Target, a B30.2/SPRY domain-containing protein from Paramecium: MEYPDGYLLPLFSWDPKRTSTKLKLCQDQLQVIATDGSGFKSAIGDQEFTPGYKYYYEIKILKGSLIKLGVCTKNGLFQDQAFSDNEEGWAIYNGELRHNSNSTGNKYGKQYKKGDVIGVMLNMIDGQLSFSINGENQGIAFECKELKEVPLYAAIAPIYKEDGIELLMAVRED

Starting design, a 70-residue minibinder: MKRKLTTYTNDGVTIEVYLIDEDDPNIISVEVEDEIISVRRKEGESEEETRRRLSAEARALIRKLLEERQ

The two are predicted to dock like this:
């Protein structure tokens, strides 16, 4: 039986050079597990998403309901901050948006929890970022020129000890 | 026969990866540029486990090539 594109060879894995030292990379750099609970810290993907294409990736929540998920520029924050704390990152955060803020954002989508699969749909033709939860589309989360003008990277930010995620698949949609 | 499976791009460097058709259903093979990576399913191993081993070996090569070209 043939695997769909992006499952056999996910487009990216988590980048050891741009992952907080407070996060452990497991399962050949596809899993991220937080080793302490001292606050948000981030892991960033090792492959750029290039303007002019559409990208899709799926994250399984292994543990934690407060993990931020989304994308950032090459300058994404990671060591002791969420990638979305400044203008370089865009995230969902358990029913809320986060961009250029560590504390505020509009309501968006449903809350997610352990066992959920979060789809991340990045349209760099139209500058749109959307999410799904277990296959249910939550609508456009962000629409702006920055999402189609510069290279972007996948990013996630756990907060509590043993919070964890796994990258299930990633593909460039042609 | 082979088909393009994916393309990795980083800072203008592009690496194309192809899935190679194998007659033996216990072998999965990919071509990363000019190098072919093949794994054979072990006794007691699921298809998914075999594919994961191939995936890990291919990604290690891809990471190495991207580093060497930057």
């Amino acid at each position: 039986m043939e695997y769909p594109d992006g499952y056999l060879l996910p487009l990216f894995s988590w980048d050891p050079k741009r992952t907080s030292t407070k996060l452990k990379l497991c399962q050949d750099q596809l899993q991220v597990i937080a080793t302490d609970g001292s606050g948000f810290k981030s892991a960033i993907g090792d492959q750029e998403f290039t303007p002019g294409y559409k990208y899709y990736y799926e994250i399984k929540i292994l543990k934690g309901s407060l993990i931020k998920l989304g994308v950032c520029t090459k300058n994404g924050l990671f060591q002791d901050q969420a990638f979305s704390d400044n203008e370089e990152g865009w995230a969902i955060y358990n029913g809320e948006l986060r961009h250029n803020s560590n504390s505020t954002g509009n309501k968006y989508g449903k809350q997610y929890k352990k066992g959920d699969v979060i789809g991340v749909m990045l349209n760099m033709i139209d500058g749109q970022l959307s999410f799904s939860i277990n296959g249910e589309n939550q609508g456009i989360a962000f629409e702006c020129k920055e999402l189609k003008e510069v290279p972007l990277y996948a990013a996630i930010a756990p907060i509590y000890k043993e919070d964890g995620i796994e990258l299930l698949m990633a593909v460039r949609e042609d | 026969m082979k088909r393009k499976l994916t393309t990795y791009t980083n800072d203008g460097v592009t690496i194309e990866v192809y899935l190679i058709d194998e007659d033996d259903p216990n072998i999965i093979s990919v071509e990363v540029e000019d190098e072919i990576i093949s794994v054979r399913r072990k006794e007691g191993e699921s298809e998914e486990e075999t594919r994961r081993r191939l995936s890990a070996e291919a990604r290690a090569l891809i990471r190495k090539l991207l580093e060497e070209r930057q």

The site comprised a largely nonpolar stretch of the target from Leu8 to Leu11, flanked by Asp5, a patch around Asp28 and Leu30, and a loop carrying Gln47 and Glu48. The binder met it mainly with its first strand and its helix. All structures and binding effects described here are computational predictions, not measurements.

Trial 1 made the replacement Ala56Val in the binder's helix, where alanine lay against target Asp28. The change seemed to help predicted binding. Valine kept that contact, and binder Leu5 gained one with target Asp5. The larger side chain probably filled the space beside Asp28 better. This variant became the incumbent, the best design so far and the basis for subsequent replacements.

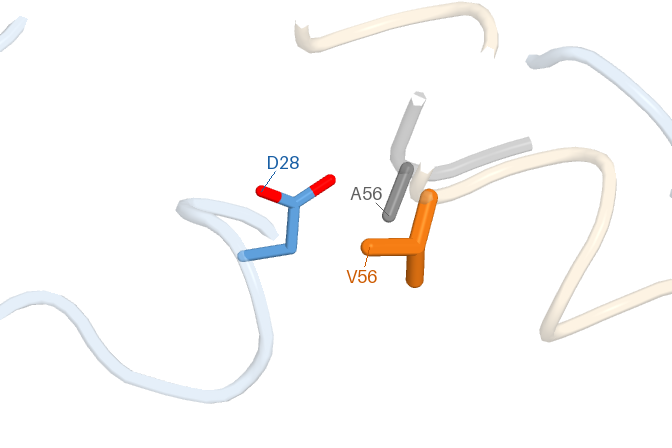
Ala56Val beside target Asp28, with the old side chain in gray, the new one in orange and target residues in blue. Each close-up shows one of several predicted models, with close polar atoms joined by dashes; a bond that most other predictions lack is treated as absent in the text.

Trial 2 introduced Thr6Ser in the first strand, where threonine grazed target Leu9 and Leu11. Predicted affinity climbed, and the replacement was kept. Serine only brushed Leu9, but binder Asn10 and Asp11 gained hydrogen bonds to target Glu48, while binder Thr9 lost one to Gln47. Removing the methyl group may have let the strand settle differently.

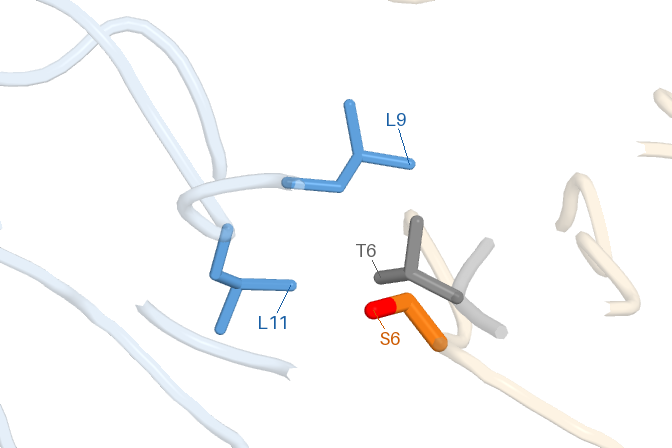
Thr6Ser with target Leu9 and Leu11.

Trial 3 tested Leu5Tyr, replacing a binder leucine that rested against target Asp5, Leu8 and Leu9. Judged against the incumbent, the variant's modelled hold was far looser. Tyrosine kept these contacts and added hydrogen bonds to the target backbone at Pro4, Gly6 and Leu8, but binder Val17 lost touch with Leu9. The bulky ring possibly disturbed the surrounding nonpolar packing.

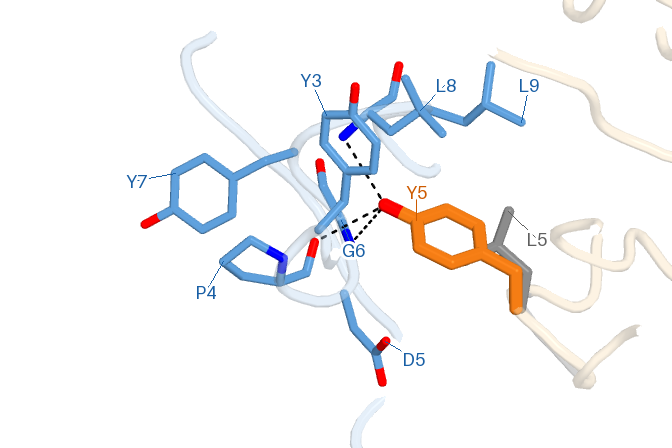
Leu5Tyr with target residues Tyr3 through Leu9.

Trial 4 combined Asn10Leu and Ser55Tyr. Both original binder residues hydrogen-bonded to the target backbone, Asn10 at Asp46 and Glu48 and Ser55 at Leu8. Swapping in the pair left a much weaker predicted binder. Those bonds disappeared, Tyr55 lay against target Leu9, Pro10, Asp28 and Leu30, and binder Arg59 lost its salt bridge to Asp28. Lost bonds or crowding could have been responsible, and the two replacements could not be separated.

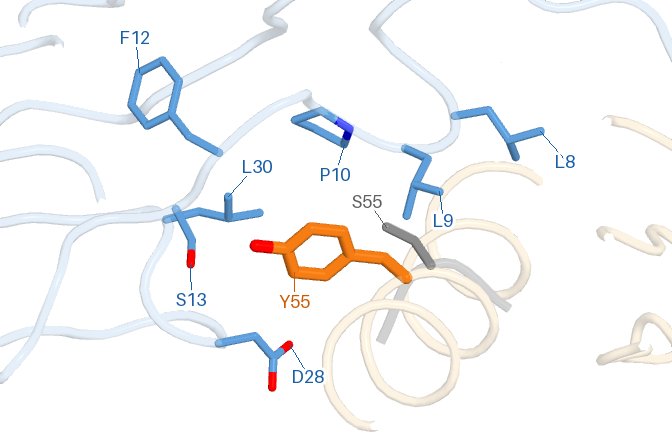
Ser55Tyr with target residues including Leu8, Leu9, Pro10, Asp28 and Leu30.

Trial 5 paired Leu5Lys with Tyr8Met. Besides the contacts of Leu5, this put in play those of binder Tyr8, which touched target Leu9, Leu11 and Gln47 and hydrogen-bonded to the backbone of Leu9 and Pro10. Computed affinity fell steeply, and the variant could not be placed reliably on the target. A charge among leucines and the loss of a hydrogen-bonding ring were both plausible causes.

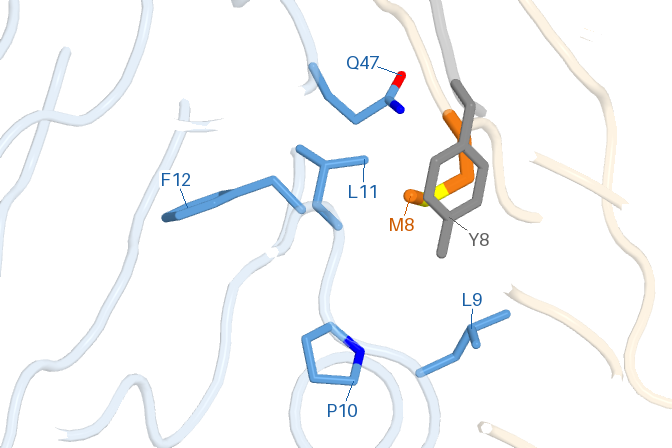
Tyr8Met, laid onto the earlier design's pose, with target Leu9 through Phe12 and Gln47.

Trial 6 made Asp11Asn in a binder loop, where aspartate bonded through its backbone to target Glu48 despite their like charges. The change seemed to hurt predicted binding. Asparagine scarcely reached Glu48, and binder Asn10 also lost its bond to that residue. Any relief from repulsion was apparently outweighed by looser attachment of the loop.

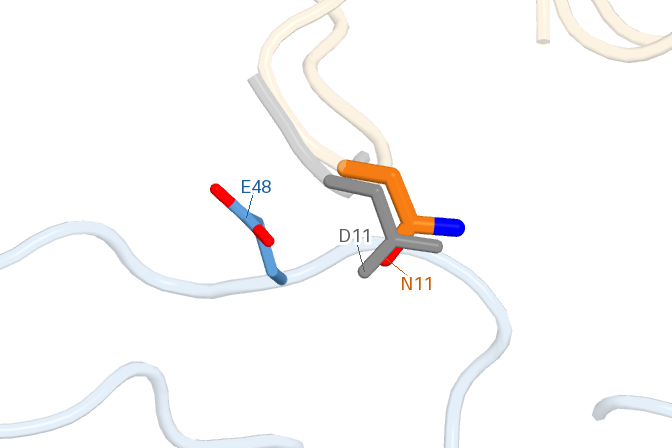
Asp11Asn beside target Glu48.

Trial 7 introduced Val56Ile at the binder's contact with target Asp28. Predicted affinity was essentially preserved, and the incumbent stayed. Isoleucine made the same contact, suggesting that its extra carbon found nothing more to engage.

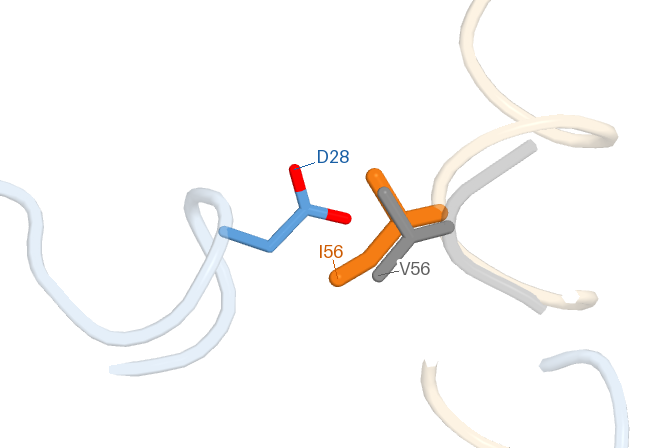
Val56Ile beside target Asp28.

Trial 8 tested Tyr8Leu, replacing the binder ring that bonded to the backbone of target Leu9 and Pro10. Relative to the incumbent, the modelled hold was much looser. Leucine still touched target Leu11 and Gln47 but made no hydrogen bonds, and binder Leu5 lost contact with Leu9. Nonpolar bulk alone appeared insufficient here.

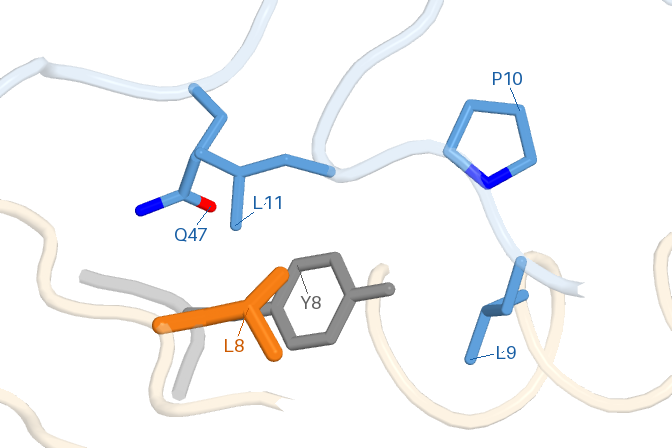
Tyr8Leu with target Leu9, Pro10, Leu11 and Gln47.

Trial 9 made Arg51Met in the binder's helix, where arginine lay against target Leu8. The swap left a far weaker binder in the prediction. Methionine touched target Tyr3 as well as Leu8, but binder Leu5, Tyr8 and Asn10 each lost a contact. The local contacts did not explain the decline, although a positive charge may suit this acidic part of the target.

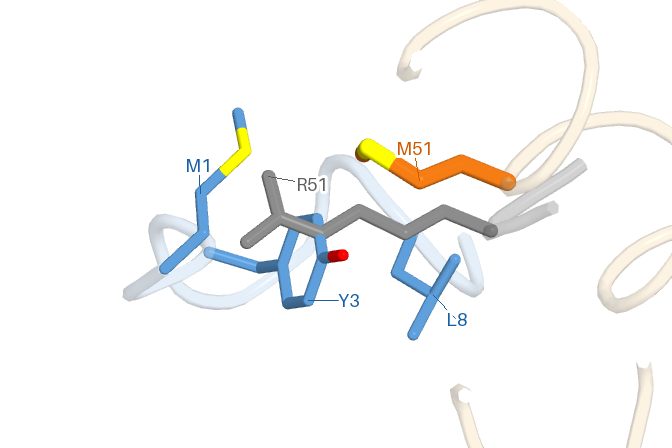
Arg51Met with target Met1, Tyr3 and Leu8.

Trial 10 introduced Tyr8His, again replacing the binder tyrosine that spanned target Leu9, Leu11 and Gln47. Computed affinity rose, and the variant became the incumbent. Histidine touched the same residues and hydrogen-bonded to Gln47 and the Leu11 backbone. Binder Asn10 traded its bond to target Glu48 for one to Tyr153, and binder Leu66 reached Gln47. A compact polar ring probably supplied both packing and hydrogen bonding, whereas leucine had offered only packing.

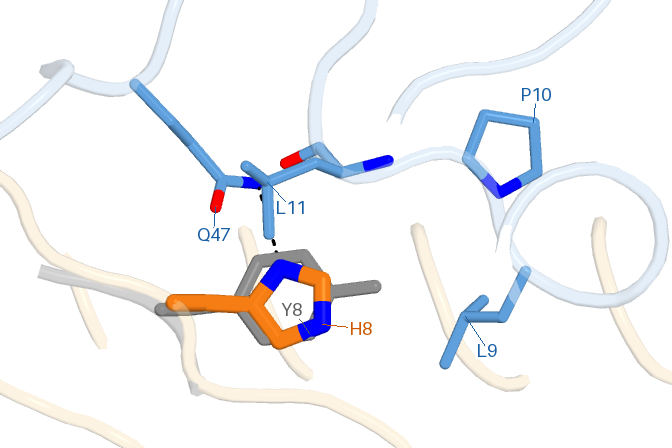
Tyr8His with target Leu9, Pro10, Leu11 and Gln47.

Trial 11 tested Ser55Ile alone, removing the binder hydroxyl that bonded to the backbone of target Leu8. The change seemed to hurt predicted binding badly. Isoleucine touched target Pro10 instead, while binder Leu5 lost Asp5 and Leu8, and binder His8 lost Leu9. Together with the earlier tyrosine variant, this suggested a tight space suited to a small hydrogen-bond donor.

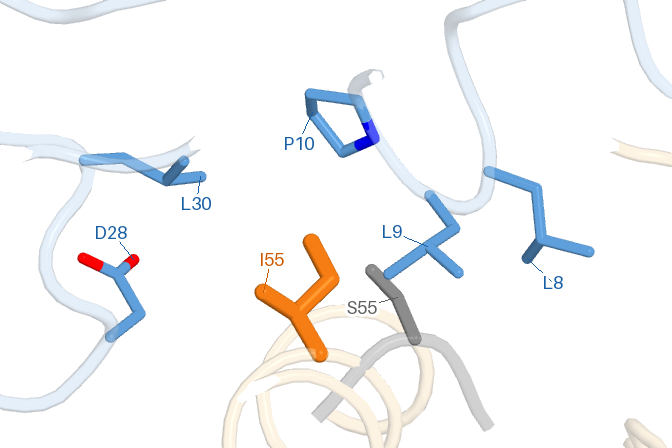
Ser55Ile with target Leu8, Leu9, Pro10, Asp28 and Leu30.

Trial 12 made Val56Thr, where the binder's valine rested against target Asp28. Predicted affinity slipped. Threonine kept the contact and added a hydrogen bond to Asp28. Since the two side chains are similar in shape, the bond may not have repaid the cost of stripping water from the polar groups.

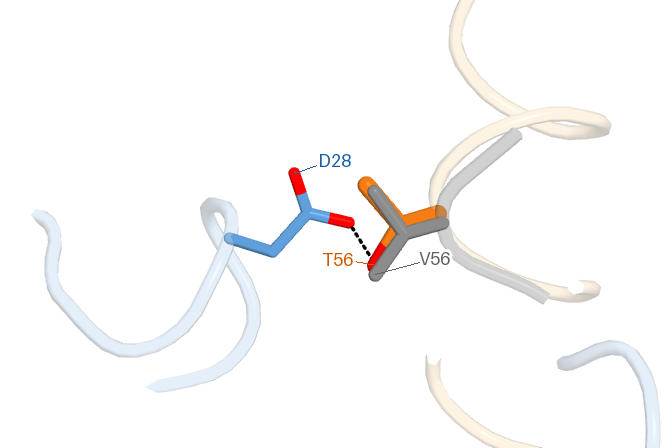
Val56Thr beside target Asp28.

Trial 13 combined Val56Leu and Arg59Glu. Binder Val56 touched target Asp28, and Arg59 formed a salt bridge with it while lying against Leu30. Compared with the incumbent, the computed hold was far looser, and no dependable bound arrangement emerged. Repulsion between the new glutamate and Asp28 was a likely cause, but the leucine's share was unknown.

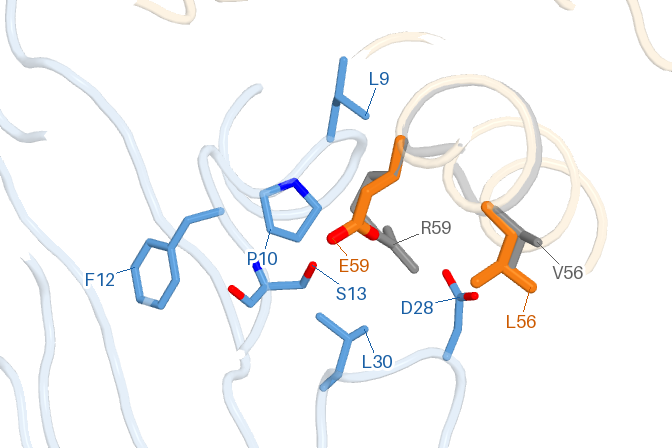
Arg59Glu and Val56Leu, laid onto the earlier design's pose, with target residues including Asp28 and Leu30.

Trial 14 paired Leu5Phe with Glu67Asp. Binder Leu5 touched target Asp5, Leu8 and Leu9, and binder Glu67 formed a salt bridge with target Lys17. The swaps left a weaker predicted binder. Phenylalanine kept the leucine's contacts, whereas the shorter aspartate hardly reached Lys17. The lost bridge, the larger ring or both may have been responsible.

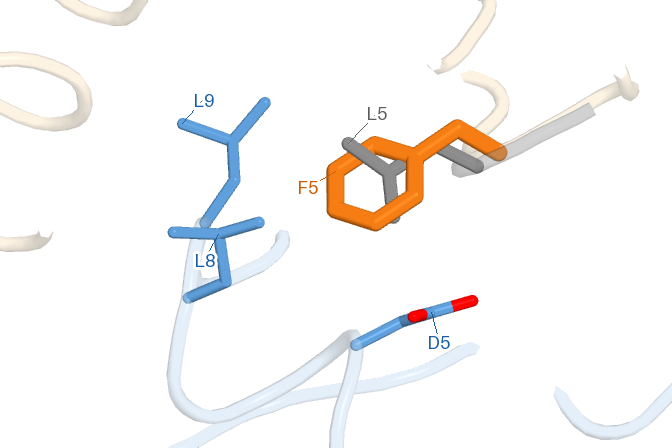
Leu5Phe with target Asp5, Leu8 and Leu9.

Trial 15 combined Arg51Lys and Leu66Asn, at binder positions touching target Leu8 and Gln47, respectively. With both introduced, predicted affinity rose, and both were kept. Lysine retained the charge and the Leu8 contact, while Asn66 hydrogen-bonded to Gln47, which binder His8 released. Binder Asn10 exchanged its bond to target Tyr153 for one to the Asp46 backbone, and binder Arg63 added bonds to Gln29 and the Asp28 backbone. The revised polar network may explain the gain, but neither replacement was tested alone.

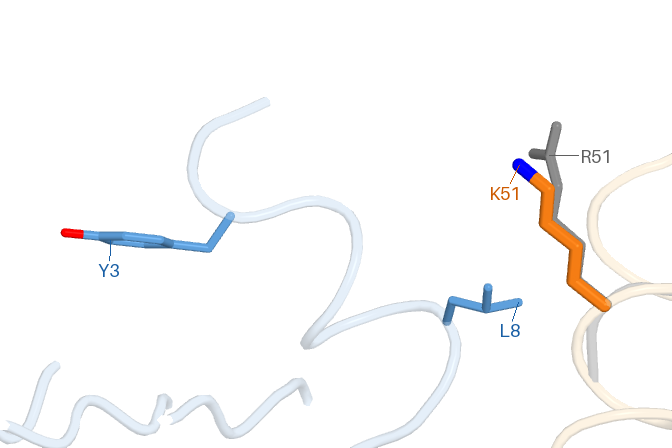
Arg51Lys with target Tyr3 and Leu8.

The best design overall carried Thr6Ser, Tyr8His, Arg51Lys, Ala56Val and Leu66Asn. It was predicted to bind far better than the starting design, with a confidently modelled interface.

Final design: MKRKLSTHTNDGVTIEVYLIDEDDPNIISVEVEDEIISVRRKEGESEEETKRRLSVEARALIRKLNEERQ

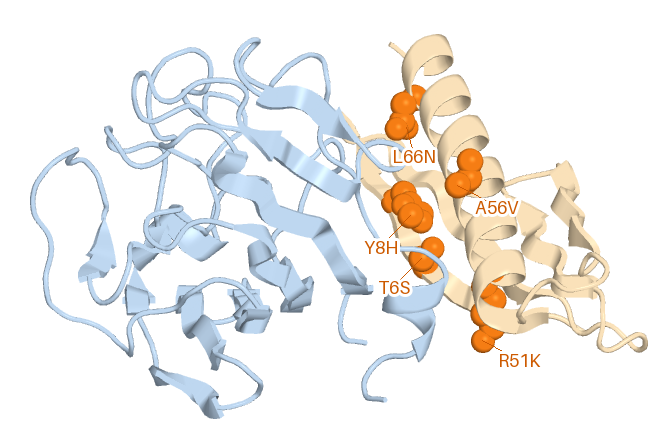
The whole final complex, with the target in pale blue, the binder in pale orange and side chains that differ from the start as orange spheres.

Around target Leu8 and Leu9, the predictions favored nonpolar packing by binder Leu5, Val17 and Ala58, a small hydrogen-bond donor at binder position 55 and a long, positive side chain at 51. Beside target Leu11, they favored a polar ring at binder position 8, histidine above tyrosine, with serine at 6. Target Asp28 was best served by valine or isoleucine at binder position 56, alongside salt bridges from Arg59 and Arg63. The target's Asp46 to Glu48 loop was held by hydrogen bonds from binder Thr9, Asn10 and Asn66.

The predictions argued against tyrosine at binder position 5, leucine at 8, asparagine at 11, methionine at 51, bulk at 55 and threonine at 56. Evidence against phenylalanine or lysine at 5 and an acid at 59 came only from paired replacements. Added hydrogen bonds did not by themselves improve predicted binding when they came with a larger or more polar side chain at a position suited to nonpolar packing.